Side-chain preferences of a nanobody against citrate lyase acyl carrier protein

The surface covered by the nanobody on bacterial citrate lyase acyl carrier protein comprised a strand edge, an acidic helix and the hydrophobic side chains between them. CDR3 paired with the strand, while CDR2 lay against the helix. All structures and binding outcomes described here were computed, not measured.

Target sequence: MNPSKMAVSGSLESSDVMVRVRPAEVLTLEIKSPVLEQYGEAIRETVAEVLADRGVTAAEIELIDRGALDCTIRARLQTALERSID

Starting nanobody: QVQLVESGGGLVQAGGSLRLSCAASGFTYDEPSEGWYRQAPGKQRELVAAITEGGSLFYGDSVKGRFTISRGNAKNTVYLQMNSLSVEDTAVYYCARYEFRRTSPTSTKAYLYWGQGTQVTVSS

Computed backbone of the complex, before any changes:
């Protein structure tokens, strides 16, 4: 289910991730992470799993990772998507 | 230039089977997340099946146990095997793929690409 309003989850604190979602006509996603070279595959996999499981096809998503565990990334993205539904 | 081309759609009787194929070209990223979505007239586009780059599988509730997504061995091809079809499966089926593009050592962007769609019509 696609976002119907802007929503945010998480924070920019160490070991956290901030996720912002907005309505859009197409899917665009930006991932910023200081560990992208080391863990980019795992981060992409976690994000892809959440988007597929929730059937997201159109949204603007920004994910600013500050070294979060995969389970934290999953939780914050899920929460932001849930908050974005009216 | 990125292209996704679906094939294998058509008319089939209820209870029958079809196999859809999606051929991808123009991508430079080798391990994409891929999926199938469908849209019936007057309905929202919905997930049918997805396979992530790490191999995790996701299915829409209405197709679990009947449909199977898989990758081709030697090609940028993804398949959807559809069994036990019913009239409620009538829709345009779209192949979808994420393309990730690194923009800096700490930033990457992704877009979801769509094929043109292939019609599946199930007659009773």
């Amino acid at each position: 289910m696609n976002p119907s309003k802007m929503a945010v989850s998480g924070s920019l604190e160490s070991s956290d991730v901030m996720v912002r979602v907005r309505p859009a006509e197409v899917l665009t996603l930006e991932i910023k992470s200081p560990v992208l070279e080391q863990y980019g595959e795992a981060i992409r996999e976690t994000v892809a799993e959440v988007l597929a499981d929730r059937g997201v096809t159109a949204a603007e998503i920004e994910l600013i990772d500050r070294g979060a565990l995969d389970c934290t990334i999953r939780a914050r993205l899920q929460t932001a998507l849930e908050r974005s539904i009216d | 230039q990125v292209q996704l081309v679906e094939s294998g759609g058509g008319l089939v009787q209820a209870g029958g089977s079809l196999r859809l194929s999606c051929a991808a070209s123009g991508f430079t990223y080798d391990e994409p997340s891929e999926g199938w979505y469908r849209q019936a007239p007057g309905k929202q586009r919905e997930l049918v099946a997805a396979i992530t780059e790490g191999g995790s599988l996701f299915y829409g509730d209405s197709v679990k146990g009947r449909f199977t997504i898989s990758r081709g061995n030697a090609k940028n091809t993804v398949y959807l095997q559809m069994n036990s079809l019913s009239v409620e499966d009538t829709a345009v089926y779209y192949c979808a793929r994420y393309e990730f593009r690194r923009t800096s050592p700490t930033s990457t962007k992704a877009y979801l690409y769509w094929g043109q769609g292939t019609q599946v019509t199930v007659s009773s």

Numbering is sequential along each chain. Each step made substitutions in the template, the best nanobody so far.

The first step was Pro32→Gly/Arg102→Pro. Pro32 had no stable contact, whereas Arg102 rested on target Leu36. Predicted affinity increased, and the variant became the template. Neither new residue engaged the target, but binder Pro105 now met target Glu37, perhaps through a change in loop shape.

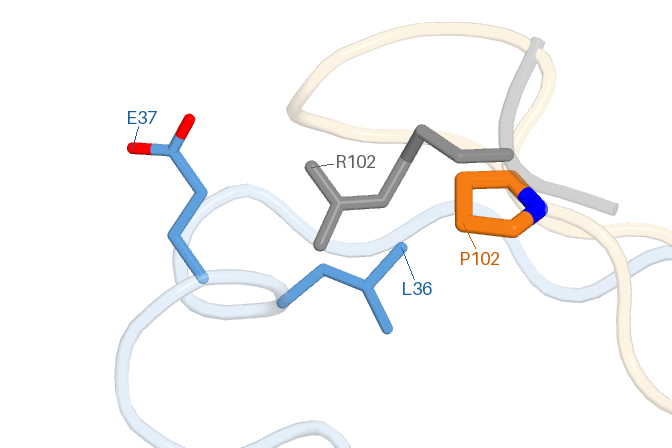
Arg102→Pro near target Leu36 and Glu37, with the old side chain gray, the new one orange and target residues blue. Each close-up shows one of several predicted models, with close polar atoms joined by dashes; only those that persist from model to model count as bonds in the text.

Gly54→Asp/Ser56→Val/Tyr98→Met/Phe100→Arg followed. Gly54 and Ser56 hydrogen-bonded to target Glu45, and Ser56 also to Glu49. Tyr98 contacted target Leu27, Leu51 and Val56, and Phe100 touched target Leu29, Ile31 and Arg44. The variant scored far below the template and could not be placed reliably. Charge repulsion may have contributed, since aspartate would face a glutamate and arginine another arginine.

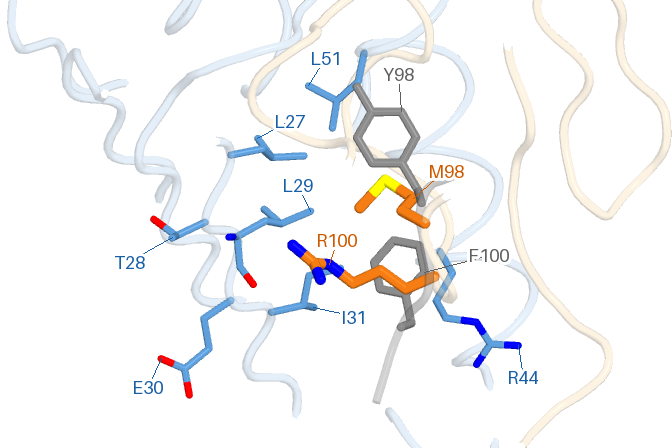
Phe100→Arg/Tyr98→Met overlaid on the earlier pose, with target Leu27, Ile31, Arg44 and Leu51.

Phe100→Ile/Pro105→Gly/Ser107→Ala/Thr108→Ser altered the same phenylalanine and residues touching target Glu37, Glu30, Ile31 and Leu36. The modelled interaction became much weaker. No dependable binding geometry emerged, possibly because too many contacting side chains were trimmed at once.

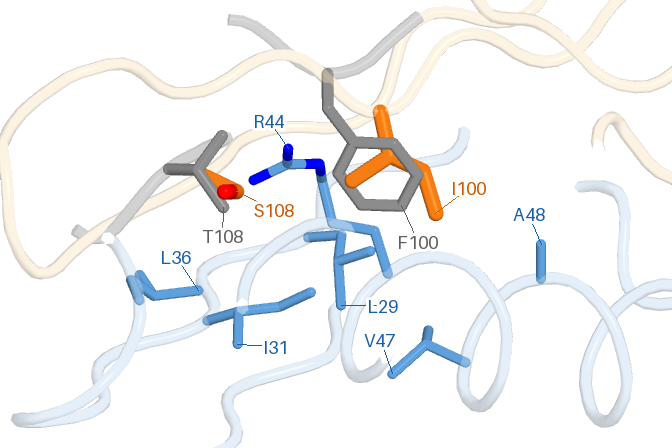
Phe100→Ile/Thr108→Ser with target Leu29, Ile31, Leu36 and Arg44.

Ala110→Lys changed a residue that lay against target Leu29 and paired with its backbone. Predicted affinity decreased sharply, leaving the nanobody's placement uncertain. A long, charged side chain probably could not fit this hydrophobic site.

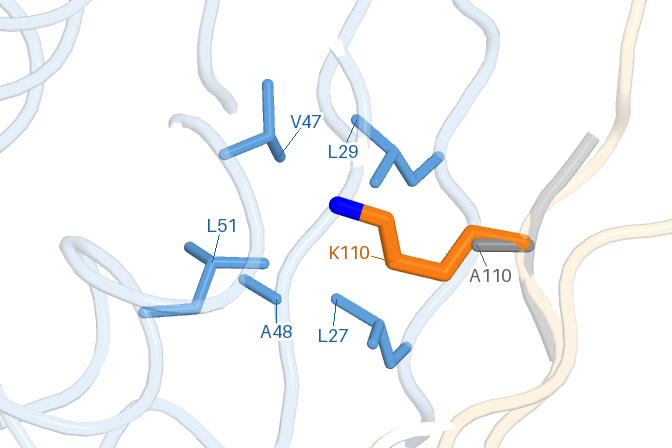
Ala110→Lys overlaid on the earlier pose, with target Leu27, Leu29, Val47 and Leu51.

Tyr98→Leu/Ala110→Ser replaced that alanine along with the tyrosine, which touched target Leu27 and Leu51 and hydrogen-bonded to the target's Val56 backbone. The variant scored about level with the template and was set aside. Ser110 preserved the alanine's contacts, while Leu98 only grazed target Leu27, Ala48 and Leu51.

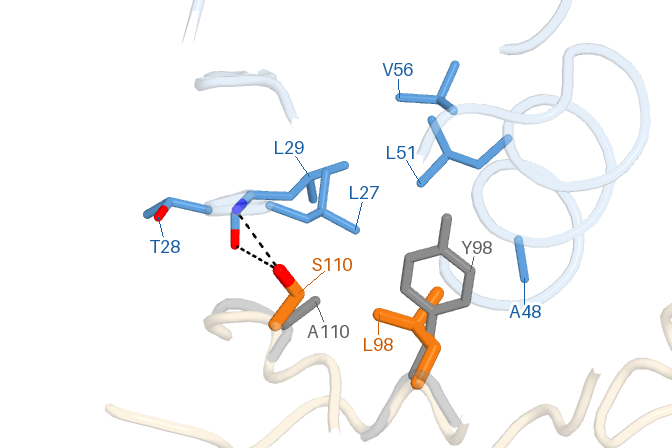
Ala110→Ser/Tyr98→Leu with target Leu27, Leu29, Ala48 and Leu51.

Tyr98→Met/Phe100→Gln/Ala110→Asn/Leu112→Phe revisited three of these positions and added Leu112, which lay on target Leu27 and Thr57. Binding was predicted to be far weaker. The nanobody shifted, its residues 98, 100 and 110 all met target Arg44, and its Tyr37 left target Thr57. The polar replacements may have suited the hydrophobic strip poorly.

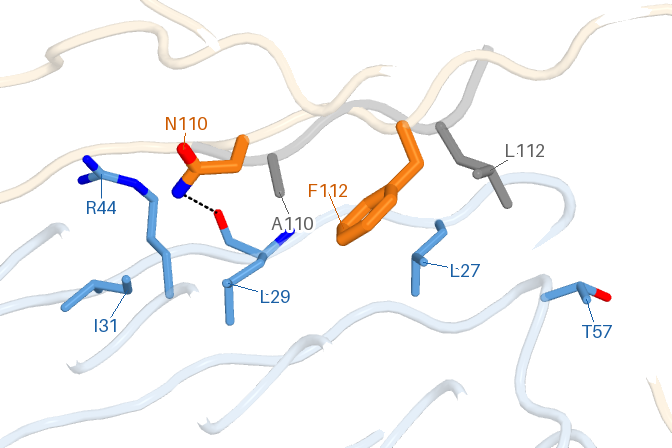
Ala110→Asn/Leu112→Phe with target Leu27, Leu29, Arg44 and Thr57.

Tyr98→Leu was then made alone, again removing the ring beside target Leu27 and Leu51. It was predicted to stabilize the complex and was carried forward. Leu98 settled against target Ala48, and binder Glu31 formed a salt bridge with target Arg44. A smaller hydrophobic residue apparently fitted better, which suggested that Ser110 had earlier cancelled its benefit.

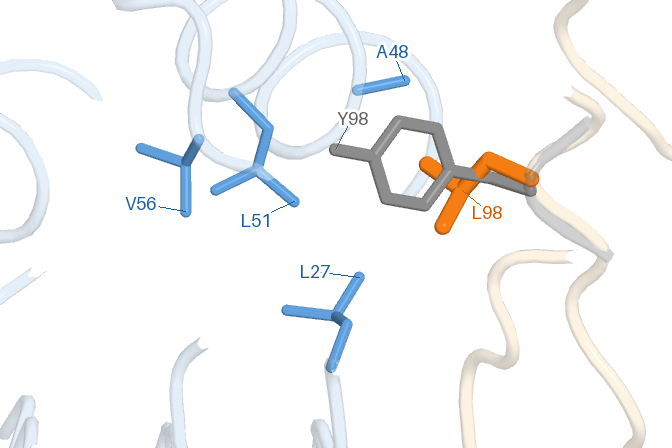
Tyr98→Leu with target Leu27, Ala48, Leu51 and Val56.

Glu31→Asp shortened the binder's side of that salt bridge. Predicted affinity was essentially unchanged, and the template stayed. Aspartate still paired with target Arg44, so either acid seemed adequate.

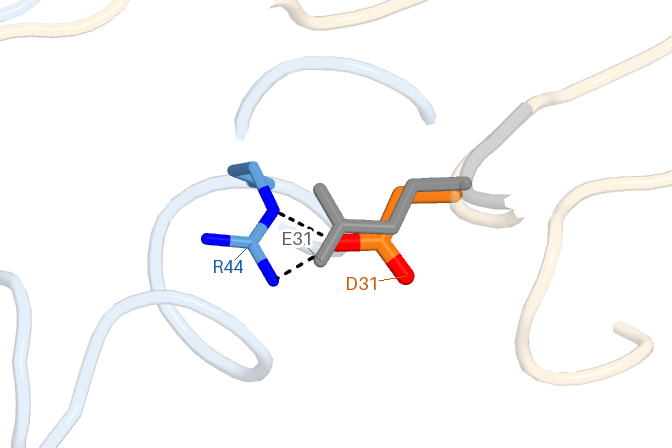
Glu31→Asp with target Arg44.

Pro102→Arg restored the starting residue where proline had no lasting contact. The variant scored on a par with the template and was not adopted. Arg102 merely brushed target Leu36 and Glu37. This indifference pointed to Gly32 as the likelier source of the first step's gain.

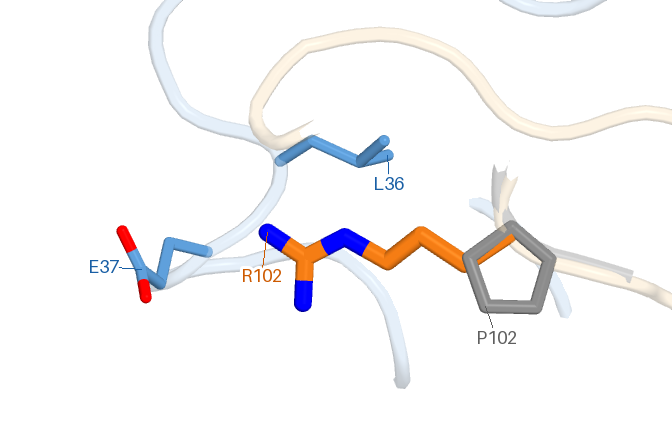
Pro102→Arg with target Leu36 and Glu37.

In Phe100→Tyr/Ala110→Ser, the phenylalanine had touched target Ile31 and Arg44, and the alanine target Leu29. The pair was predicted to destabilize the complex greatly. Ser110 held its contacts, but Tyr100 lost target Ile31, and binder Leu98 left target Ala48. Because serine had been tolerated better before, an added ring hydroxyl in a hydrophobic site was the likelier cause, though it was not tested alone.

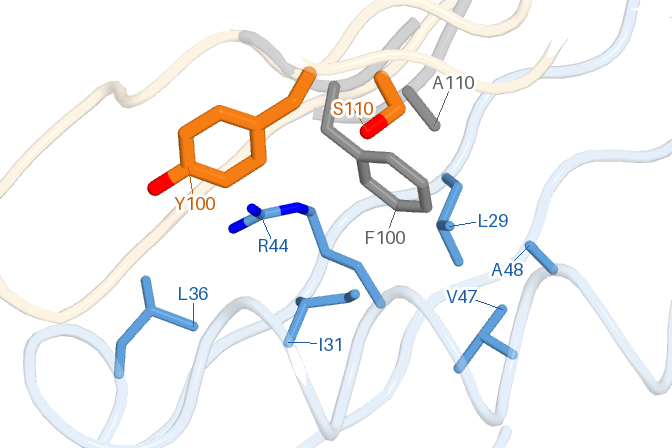
Phe100→Tyr/Ala110→Ser with target Leu29, Ile31, Arg44 and Ala48.

Glu34→Met/Glu53→Ser/Pro102→Arg/Tyr111→Arg changed residues with no steady contacts, apart from a light touch of Glu53 on target Glu45. The variant was predicted to bind more tightly and became the template. Arg102 met target Leu36, Arg111 met target Thr28, and binder Leu112 gained a backbone hydrogen bond with target Leu27. Removing two acids and adding two arginines plausibly complemented the acidic surface, although no single substitution could be credited.

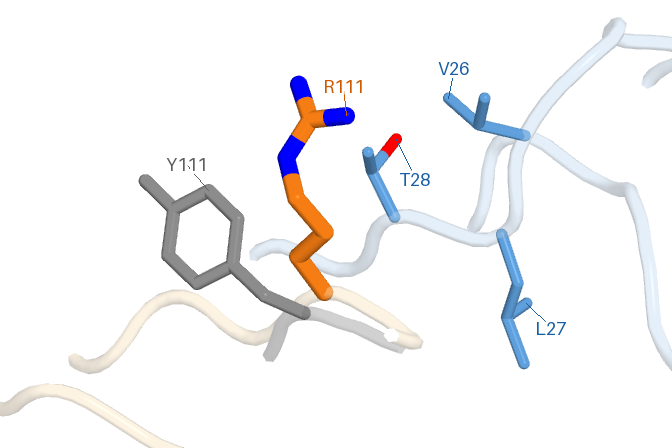
Tyr111→Arg with target Val26, Leu27 and Thr28.

Ser56→Ile/Leu112→Arg replaced the serine bonded to target Glu45 and Glu49 and the leucine lying on target Leu27 and Thr57. The modelled interaction weakened markedly. Ile56 still touched target Glu49 but made neither hydrogen bond, and Arg112 traded the leucine's contacts for a bond to the backbone of target Val56. Either loss could have been responsible.

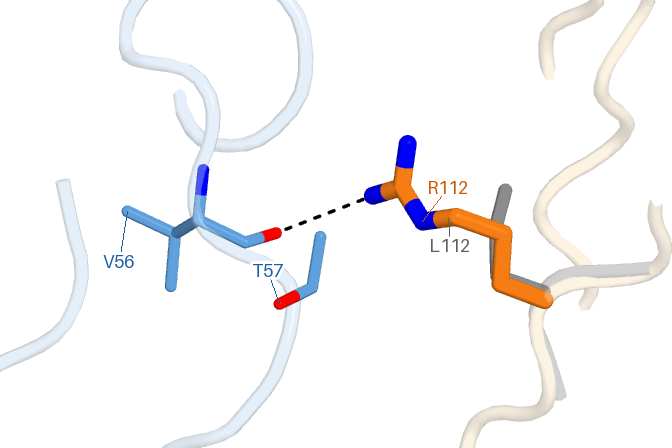
Leu112→Arg with target Val56 and Thr57, the earlier binder overlaid on the new pose.

Thr52→His/Leu112→Phe changed the same leucine and a threonine that hydrogen-bonded to target Glu45 and touched target Ala48 and Glu49. The variant scored far below the template. Both rings stayed in contact, but His52 lacked the threonine's hydrogen bond and Phe112 the backbone bond to target Leu27. Their bulk may have disturbed the close fit these bonds required.

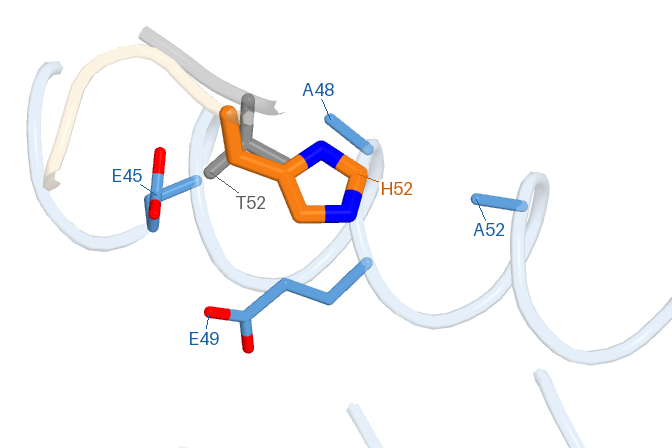
Thr52→His with target Glu45, Ala48, Glu49 and Ala52.

Thr106→Val altered a residue that touched target Ser33 and paired with its backbone. Predicted affinity hardly moved, and the template was retained. Valine kept the backbone bond, suggesting that the hydroxyl was dispensable.

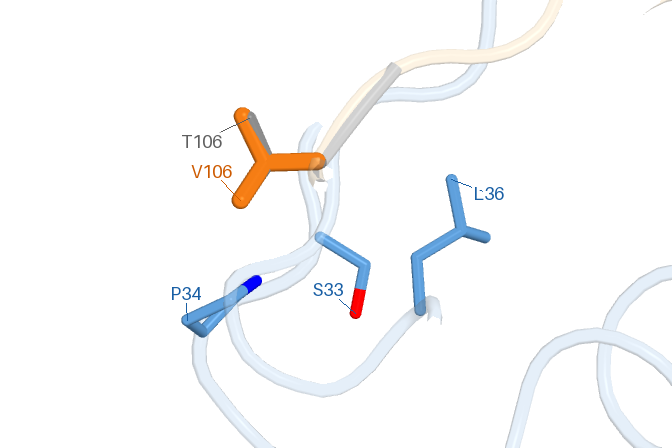
Thr106→Val with target Ser33, Pro34 and Leu36.

Glu31→Gly/Phe58→Trp/Ala110→Val/Arg111→His came next. Glu31 by then had no stable contact, Phe58 covered target Glu49, Ala52 and Asp53, and Ala110 and Arg111 touched target Leu29 and Thr28, respectively. Predicted affinity decreased steeply. Trp58 lost target Glu49, and His111 only skimmed target Leu27. Val110 reached target Ile31 while binder Thr108 lost its packing there, hinting at crowding, though any of the four substitutions could have contributed.

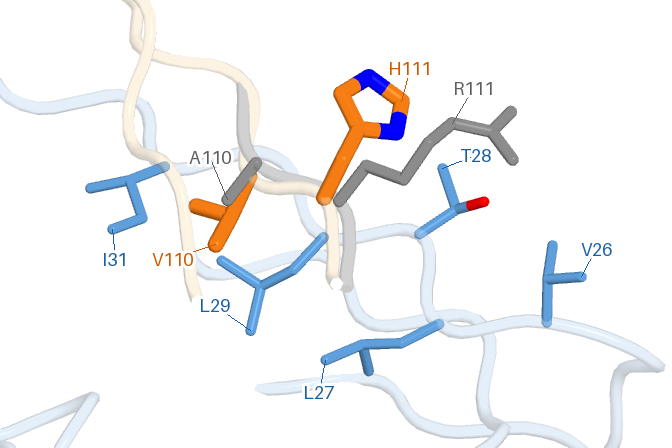
Ala110→Val/Arg111→His with target Leu27, Thr28, Leu29 and Ile31.

Thr106→Glu placed an acid at the position paired with target Ser33. The modelled interaction was about as strong as before, and the template stood. Glu106 kept the backbone bond and also touched target Pro34, again implying that the main chain mattered most here.

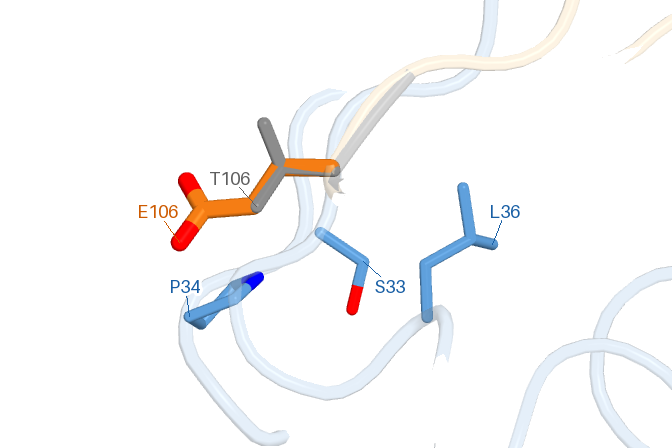
Thr106→Glu with target Ser33, Pro34 and Leu36.

The best design overall carried Pro32→Gly/Glu34→Met/Glu53→Ser/Tyr98→Leu/Tyr111→Arg, with position 102 back at arginine. It scored far above the starting nanobody, and its interface was predicted with confidence.

Final sequence: QVQLVESGGGLVQAGGSLRLSCAASGFTYDEGSMGWYRQAPGKQRELVAAITSGGSLFYGDSVKGRFTISRGNAKNTVYLQMNSLSVEDTAVYYCARLEFRRTSPTSTKARLYWGQGTQVTVSS

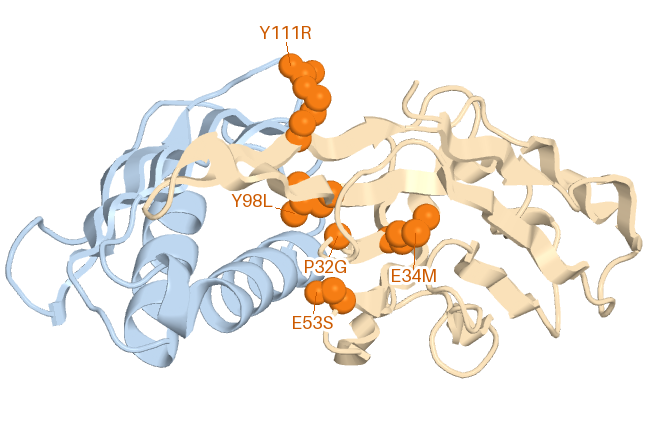
The final complex, with the target pale blue, the binder pale orange and side chains that differ from the start as orange spheres.

Taken together, the predictions favored a binder whose residues 106, 108, 110 and 112 paired through their backbones with target Ser33, Ile31, Leu29 and Leu27. The accompanying side chains were best hydrophobic and closely sized: leucine at 98 and 112, phenylalanine at 100 and a small alanine at 110. Against the helix, the favored designs kept the compact Thr52, Gly54 and Ser56 for hydrogen bonds to target Glu45 and Glu49, with binder Phe58 alongside. Framework Tyr37 and Trp114 rested on target Thr57.

Binder positions 102 and 106 tolerated the changes tried, and a less acidic periphery appeared helpful. The clearest thing to avoid was a long, charged residue at 110. The predictions also disfavored variants that replaced Phe100, enlarged the CDR2 contact residues or put arginine or phenylalanine at 112, although that evidence came only from combined substitutions.